Client: What is the target, and where is its site?

Consultant: It is a bacterial nucleotidyl transferase, the AbiEii toxin of a type IV toxin-antitoxin system. The site is mainly a helix bearing exposed aromatic side chains, flanked by loops and charged residues.

Client: The target sequence is: MREIARGPEGLRRELFRETARKMGIHEAIVEKDFWVCAILEVLFSSSEWKTKFVFKGGTSLSKAYGLIERFSEDIDLILDWRELGFLNDEPWKPESNTQKDRFVKDMNPITTSYLRESFVPSFQRELTNCLGPLVQAESHDDGVRIRYPGIFANPAILSWILLEIGPLAGWTPQEKKTITPYAYRYFSAKFKNPSSSVTVITAERTFWEKATIL

The starting minibinder, our first baseline, is: GLRREERRREEIEELLEIFLYLAPKHDNEKDLEKKIDNIEFKNEKEKEAFKKFIKKSFKLFKKIKEKGDPDNFEKYFEIFKEIYEEFIDKLN

Predicted structure:
């Protein structure tokens, strides 16, 4: 992925267009899927960050488990609550509903400040080194937005990738899974290192969480 | 309205798809319950409701596997939806 990300725009244009033709979907979807996989590869290869996040949610079901063929744009991440100063407490396991509401109110600004001041500056350096200077991370109220050097436009597709990051979700059970971009499915010979090992919340845990949230 | 009902249907279909992925990967319903039961429940009522949900879902999975009629997906979805709605009602 990294070689293609840093490589010529013309190579990416051809690769994504040809993949989109084979899949019968818009090129902008294939492009965004590539950058989602590339960003996750950088995050879960980082010696600084790889142990501090767990991948979860709908995009994890699509990319890690192959359960859902619908394209999912957002990356849901659980942040290790100990990075926020909670050494022995598990903020997702409050003793009461009142305690839960207090944790949510207290944790949002702490998480936002940590992402802006600690995570984004550090992760930006890794994104630049691995994927090139045109990949830009920025802290926002909804999480971290990552802009990529987009070739294809579609009004239904946001031109950035959202990392939704918070400590208020179950940290375990976890497993290691391999993810690959759509372009690898059809053009595997174009990739030197096509896959990433990511840490994900198990499909059993995701099933339980989805069943209880509805 | 109708769009809220369509979103709920899609979410329940998604839940069924996840279950159909998980069910064959476990020796039996008790094996899946054990792995899911590693999750802390708020109380015994929630735990028993969820165990009943899994047990009924496995009975549905066995019927799908034995009869093997893919053209009846809508029928199997409606049975699963009823099982799921019964579970949610018990959480309230």
């Amino acid at each position: 992925m990294r070689e293609i990300a840093r490589g010529p725009e013309g190579l990416r244009r051809e690769l994504f267009r040809e993949t989109a033709r084979k899949m019968g979907i818009h090129e902008a979807i294939v492009e965004k899927d590539f950058w989602v996989c590339a960003i996750l590869e950088v995050l879960f290869s980082s010696s600084e960050w790889k142990t501090k996040f767990v991948f979860k949610g709908g995009t994890s079901l699509s990319k890690a488990y192959g359960l859902i063929e619908r394209f999912s744009e957002d990356i849901d991440l659980i942040l290790d609550w100990r990075e926020l100063g909670f050494l022995n407490d598990e903020p997702w396991k409050p003793e009461s509903n009142t305690q839960k509401d207090r944790f949510v109110k207290d944790m949002n600004p702490i998480t936002t400040s940590y992402l802006r001041e600690s995570f984004v500056p550090s992760f930006q350096r890794e994104l630049t080194n691995c994927l090139g200077p045109l990949v830009q991370a920025e802290s926002h109220d909804d999480g971290v937005r990552i802009r990529y050097p987009g070739i294809f436009a579609n009004p239904a597709i946001l031109s950035w990738i959202l990392l939704e990051i918070g400590p208020l979700a179950g940290w375990t059970p976890q497993e290691k899974k391999t993810i690959t971009p759509y372009a690898y499915r059809y053009f595997s010979a174009k990739f030197k290192n096509p896959s990433s090992s990511v840490t994900v919340i198990t499909a059993e845990r995701t099933f339980w969480e989805k069943a209880t949230i509805l | 309205g109708l769009r809220r009902e369509e979103r709920r249907r899609e979410e329940i279909e998604e839940l069924l798809e996840i279950f159909l992925y998980l069910a064959p990967k476990h020796d039996n319903e008790k094996d899946l319950e054990k792995k899911i039961d590693n999750i802390e429940f708020k109380n015994e009522k929630e735990k028993e409701a969820f165990k009943k949900f899994i047990k009924k879902s496995f009975k549905l999975f066995k019927k799908i596997k034995e009869k093997g009629d893919p053209d009846n997906f809508e029928k199997y979805f409606e049975i699963f939806k009823e099982i799921y709605e019964e579970f949610i009602d018990k959480l309230n």

Consultant: Every structure and binding effect we discuss is computed, not measured.

Client: The first mutant carries R8Y, E11F, F19W and F53V. Binder R8 grazes target L214, E11 rests against it, and F19 and F53 meet target F207.

Consultant: Predicted affinity is far lower, and no reliable binding arrangement emerges. Resizing both phenylalanines may spoil the fit around F207, but no edit is isolated.

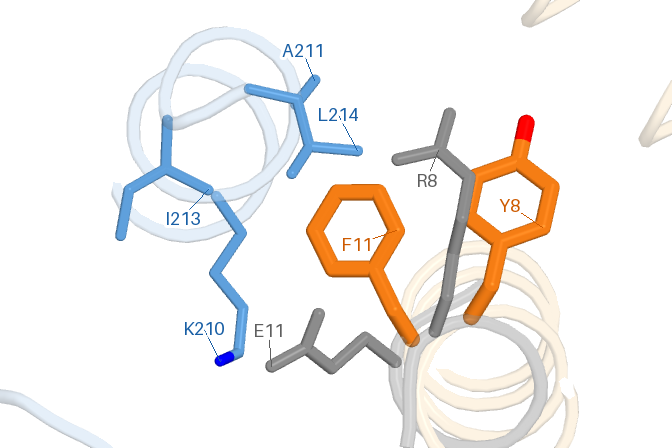
E11F and R8Y near target K210, A211 and L214, with old side chains gray, new ones orange and target residues blue. Here and below, any dashes link polar atoms that lie close in one sampled model; the discussion ignores those that don't recur across predictions.

Client: What about E11Q, E14R, Y21M and F50E? On the target, E11 touches L214, E14 meets I68 and pairs with R70 and K210, Y21 contacts Y65 and L67, and F50 covers F207 and W208.

Consultant: Predicted affinity falls sharply. The binder shifts, its R14 faces positive R70, M21 loses Y65, and E50 loses F207. Charge repulsion and an acid in the aromatic patch probably both contribute.

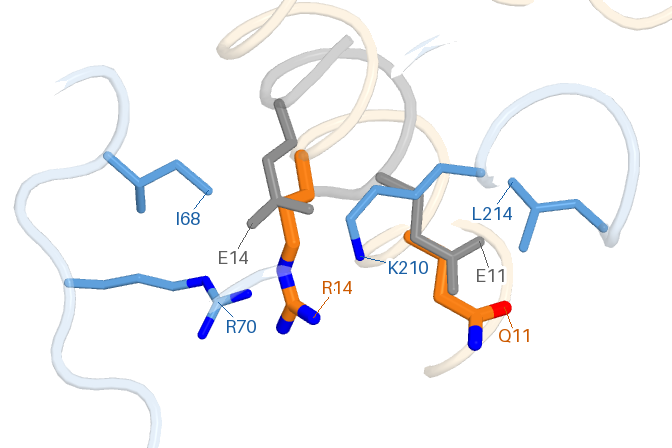
E14R and E11Q with target I68, R70, K210 and L214.

Client: And F41Y, in a binder loop touching target W208?

Consultant: Predicted affinity rises, making this the baseline. Y41 stays against W208, binder I36 reaches target R205, and binder E40 trades its salt bridge with target K93 for one with R205. The added hydroxyl may settle the loop differently while the ring preserves the aromatic contact.

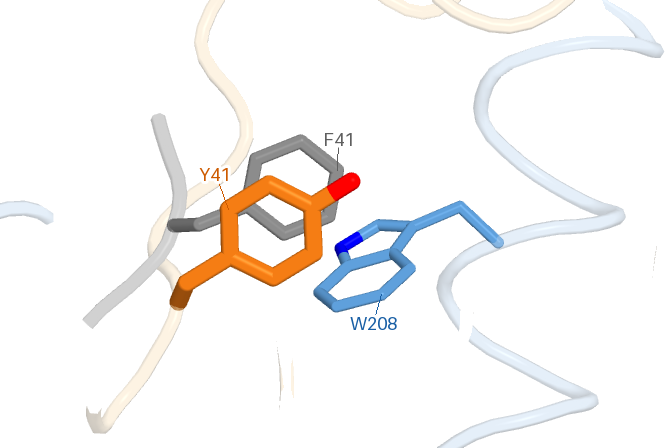
F41Y beside target W208.

Client: What does K35V do? That lysine lies against target E204.

Consultant: It is predicted to weaken binding greatly. V35 still touches E204, but binder H26, L32 and I36 no longer nestle against it. A long, positive side chain likely suits this acid better, and valine is also a poor helix former.

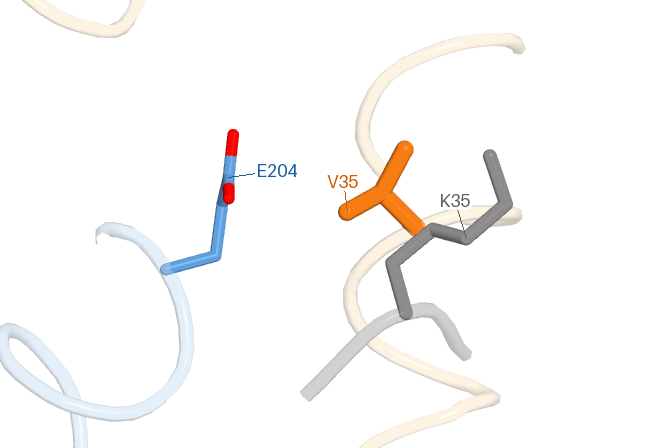
K35V beside target E204.

Client: Then I36K, where the isoleucine contacts target E204, R205 and W208?

Consultant: Predicted affinity is much lower. K36 keeps only W208, and binder E40 returns from R205 to target K93. A positive charge so near R205 plausibly unsettles the loop.

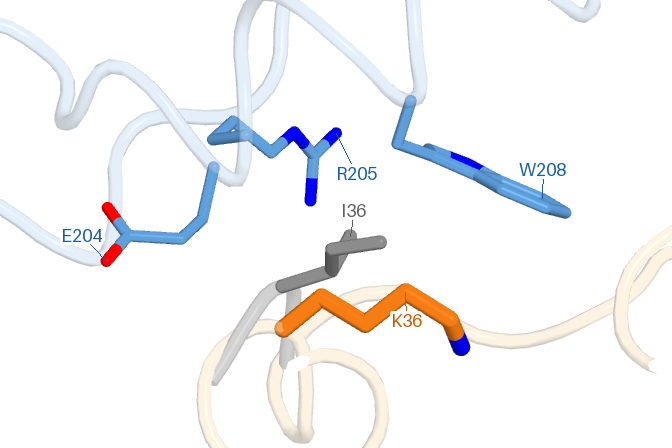
I36K with target E204, R205 and W208.

Client: Take E14D, K75Y and F87Y. E14 touches target I68 and pairs with R70 and K210, K75 has no lasting target contact, and F87 meets target A211.

Consultant: Together they are predicted to strengthen binding, and all enter the baseline. D14 keeps I68 and R70 but releases K210, Y75 stays off the target, and Y87 adds a hydrogen bond to target T212. Binder E17 also bonds to the I68 backbone. These polar contacts may help, though no single edit can be credited.

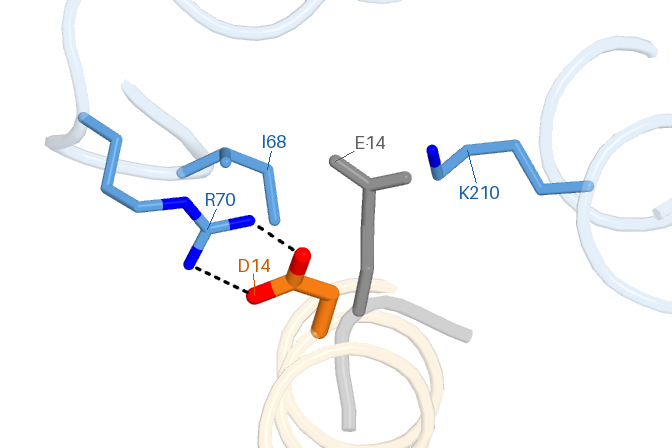
E14D with target I68, R70 and K210.

Client: How about L15M, E17L, L22N and K35A? On the target, L15 contacts F207, K210 and A211; E17, L67 and I68; L22, A203, E204 and F207; and K35, E204.

Consultant: Predicted affinity falls steeply, with no dependable placement of the binder. Putting polar asparagine against F207 and removing the lysine beside E204 are both suspects.

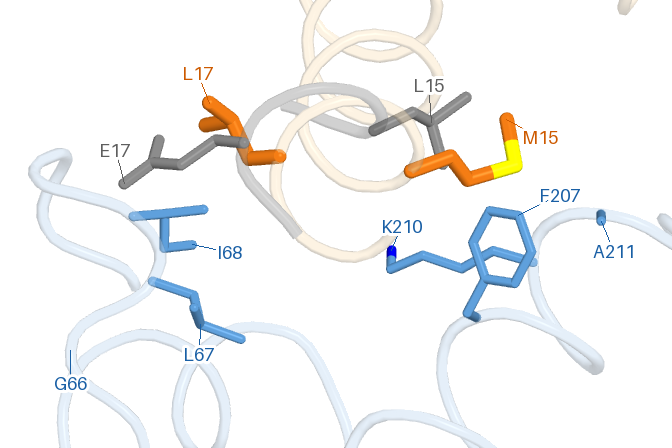
L15M and E17L near target L67, I68, F207, K210 and A211.

Client: What of E40D? The glutamate pairs with target R205 and touches W208.

Consultant: Predicted affinity is essentially unchanged, so the baseline stands. The shorter D40 loses the salt bridge and only brushes W208, suggesting that this pairing is dispensable.

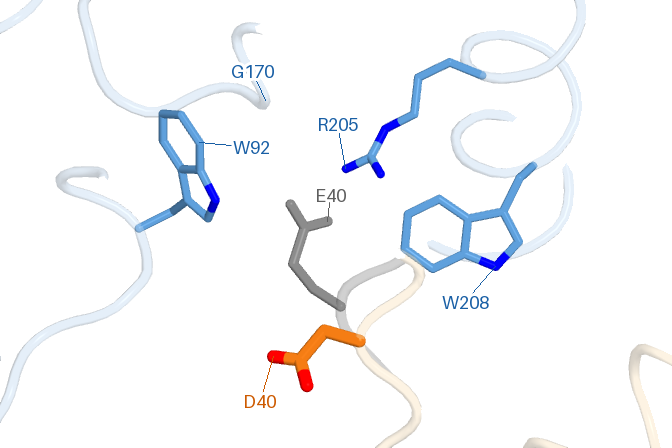
E40D with target W92, R205 and W208.

Client: Consider E11N, D37S and I39F. E11 now lacks a stable contact, D37 touches target P173 and bonds to R205 through its own backbone, and I39 meets target W208.

Consultant: Predicted affinity stays about level, and none is kept. N11 hydrogen-bonds to target K210, S37 disengages, and F39 spreads across P173, E204, R205 and W208. Binder I36 loses E204 and R205, so gains and losses may cancel.

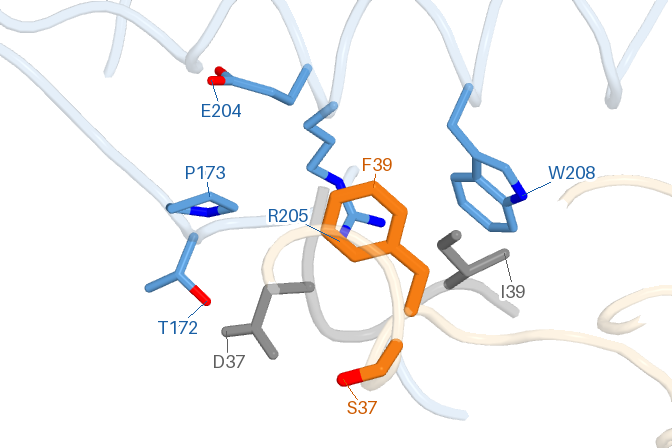
I39F and D37S with target P173, E204, R205 and W208.

Client: And E17R alone? E17 lies along target L67 and I68, bonding to the latter's backbone.

Consultant: Predicted affinity hardly moves, and the baseline remains. R17 merely skims L67, so that hydrogen bond seems to contribute little.

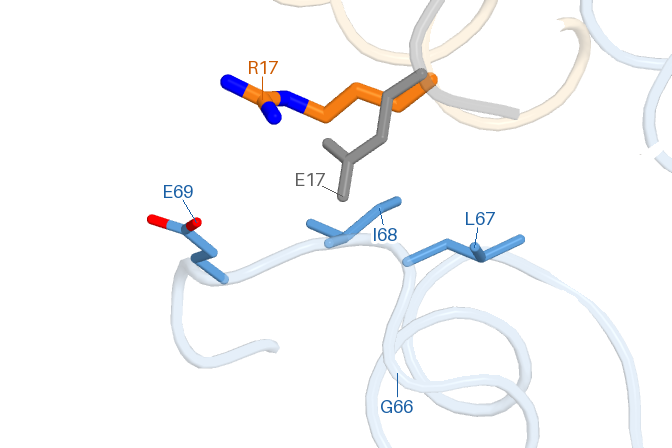
E17R beside target L67 and I68.

Client: What happens with I18M? The isoleucine sits among target L61, I68, F207 and K210.

Consultant: This edit is predicted to weaken binding substantially. M18 swaps I68 for target T206, while binder D14 loses I68 and E10 loses target R70. Methionine is hydrophobic too, so the pocket probably prefers isoleucine's compact, branched shape.

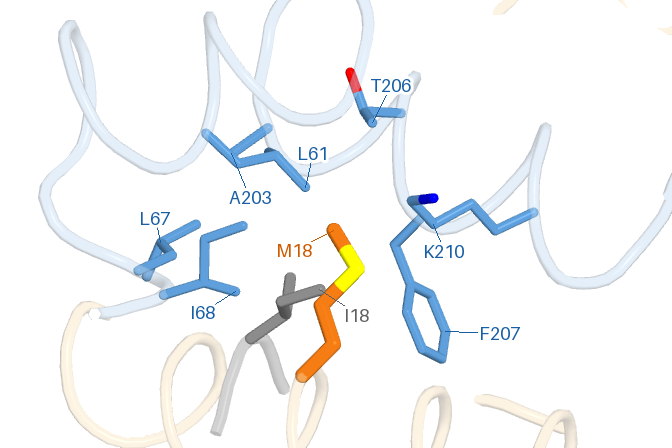
I18M among target L61, I68, T206, F207 and K210.

Client: Suppose we combine E10Q, E11N and E17R. E10 forms a salt bridge with target R70, E11 has no persistent partner, and E17 contacts target L67 and I68.

Consultant: Predicted affinity is similar, leaving the baseline in place. Q10 hydrogen-bonds to R70, N11 touches target L214, and R17 grazes L67. Binder Y87 loses its bond to target T212, which may therefore be optional.

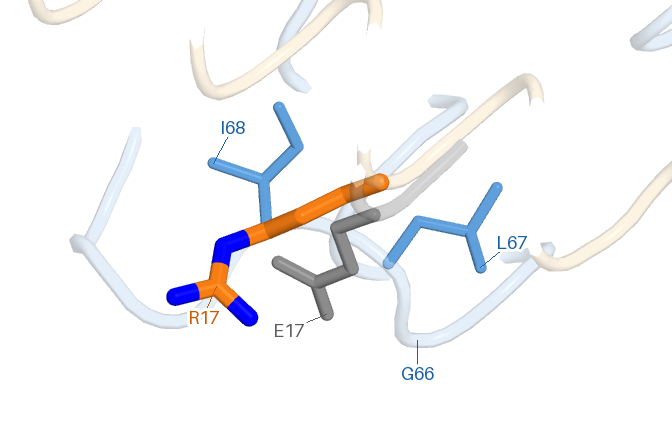
E17R near target G66, L67 and I68.

Client: And E10Q by itself, replacing that charged partner of target R70?

Consultant: There is little change in predicted affinity, and the edit is not retained. Q10 still leans on R70 without the salt bridge, perhaps because binder D14 already supplies an acid there.

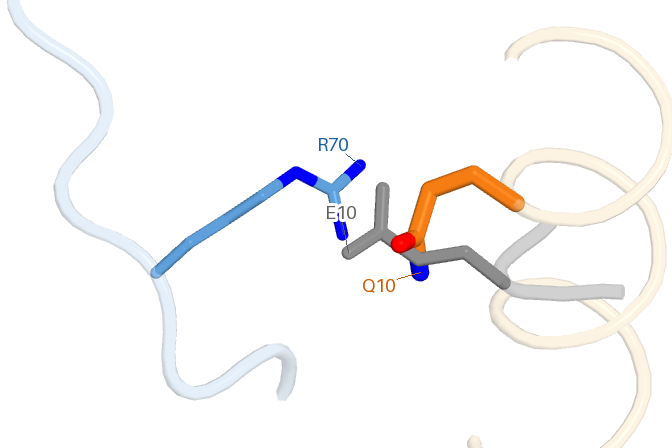
E10Q beside target R70.

Client: What about E10Q, E17R, F19M and I39F? On the target, E10 pairs with R70, E17 meets L67 and I68, F19 touches F207, and I39 touches W208.

Consultant: Predicted affinity is higher, and this becomes the baseline. Q10 stays on R70, R17 skims L67, M19 keeps F207, and F39 covers P173, R205 and W208 as binder I36 withdraws. Binder I54 gains F207, and K35 forms a salt bridge with target E204. Since E10Q and E17R are each neutral alone, F19M, I39F or the combination may improve the fit around the aromatic pair.

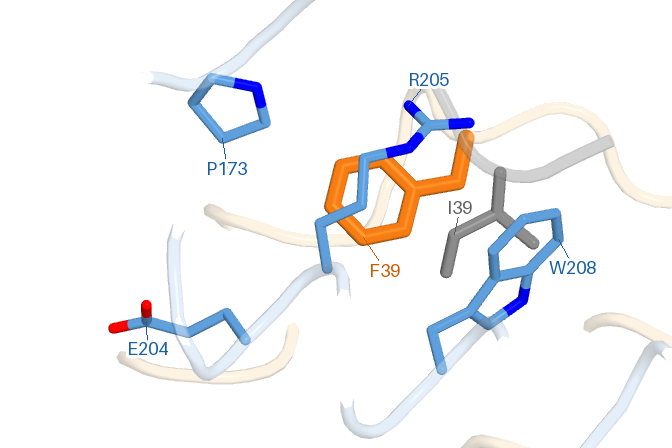
I39F with target P173, E204, R205 and W208.

Client: Take M19L, L22E, Y84H and Y87L. M19 touches target F207, L22 contacts target A203, E204 and F207, and both tyrosines meet target A211, with Y84 bonding to its backbone.

Consultant: Predicted affinity falls a long way, and no convincing complex emerges. Binder E22 would put an acid beside E204 and F207, a plausible cause, though losing the tyrosines could matter too.

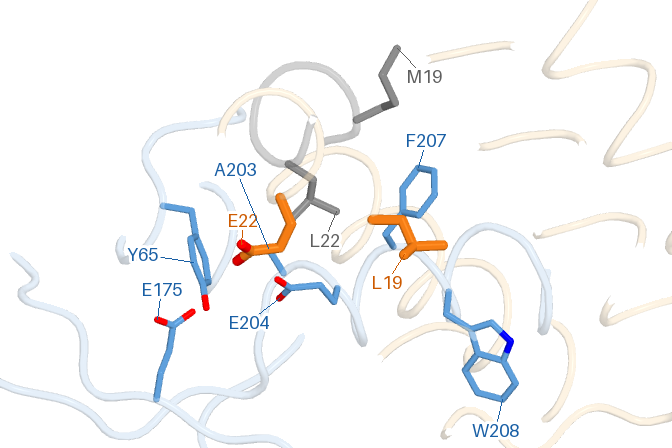
L22E and M19L, overlaid on the baseline's pose, near target A203, E204, F207 and W208.

Client: Which design is best overall?

Consultant: The one carrying E10Q, E14D, E17R, F19M, I39F, F41Y, K75Y and F87Y. Its interface is confidently modelled, and its predicted affinity is far higher than the start's.

Its sequence is: GLRREERRRQEIEDLLRIMLYLAPKHDNEKDLEKKIDNFEYKNEKEKEAFKKFIKKSFKLFKKIKEKGDPDNFEYYFEIFKEIYEEYIDKLN

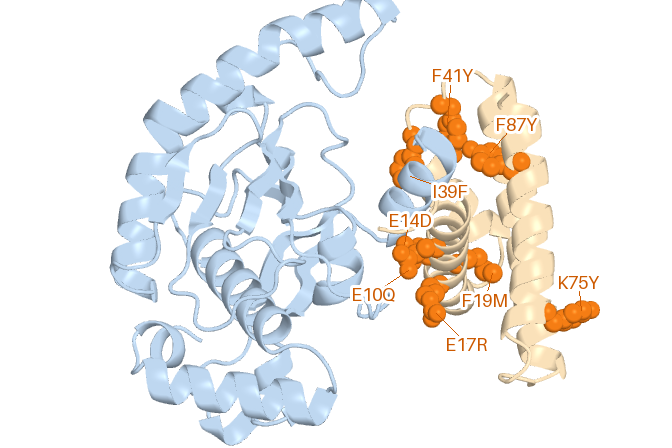
The final complex, with the target pale blue, the binder pale orange and side chains differing from the start as orange spheres.

Client: So what does this target want from a binder?

Consultant: The predictions favor hydrophobic cover for target F207, from binder L15, I18, M19, L22, F50, F53 and I54, with isoleucine preferred over methionine at 18. Aromatic rings at binder 39, 41 and 50 suit target W208. Around this core, binder Y21 meets target Y65 and L67, while Y84 and Y87 meet target A211. They also favor an acid at binder 14 for target R70, and K35 with H26 for target E204. Binder positions 10, 17 and 40 tolerate the polar swaps tried.

They disfavor valine at binder 35 and lysine at 36. On the weaker evidence of combined edits, they also argue against a positive charge at 14 and polar or acidic side chains at 22 and 50.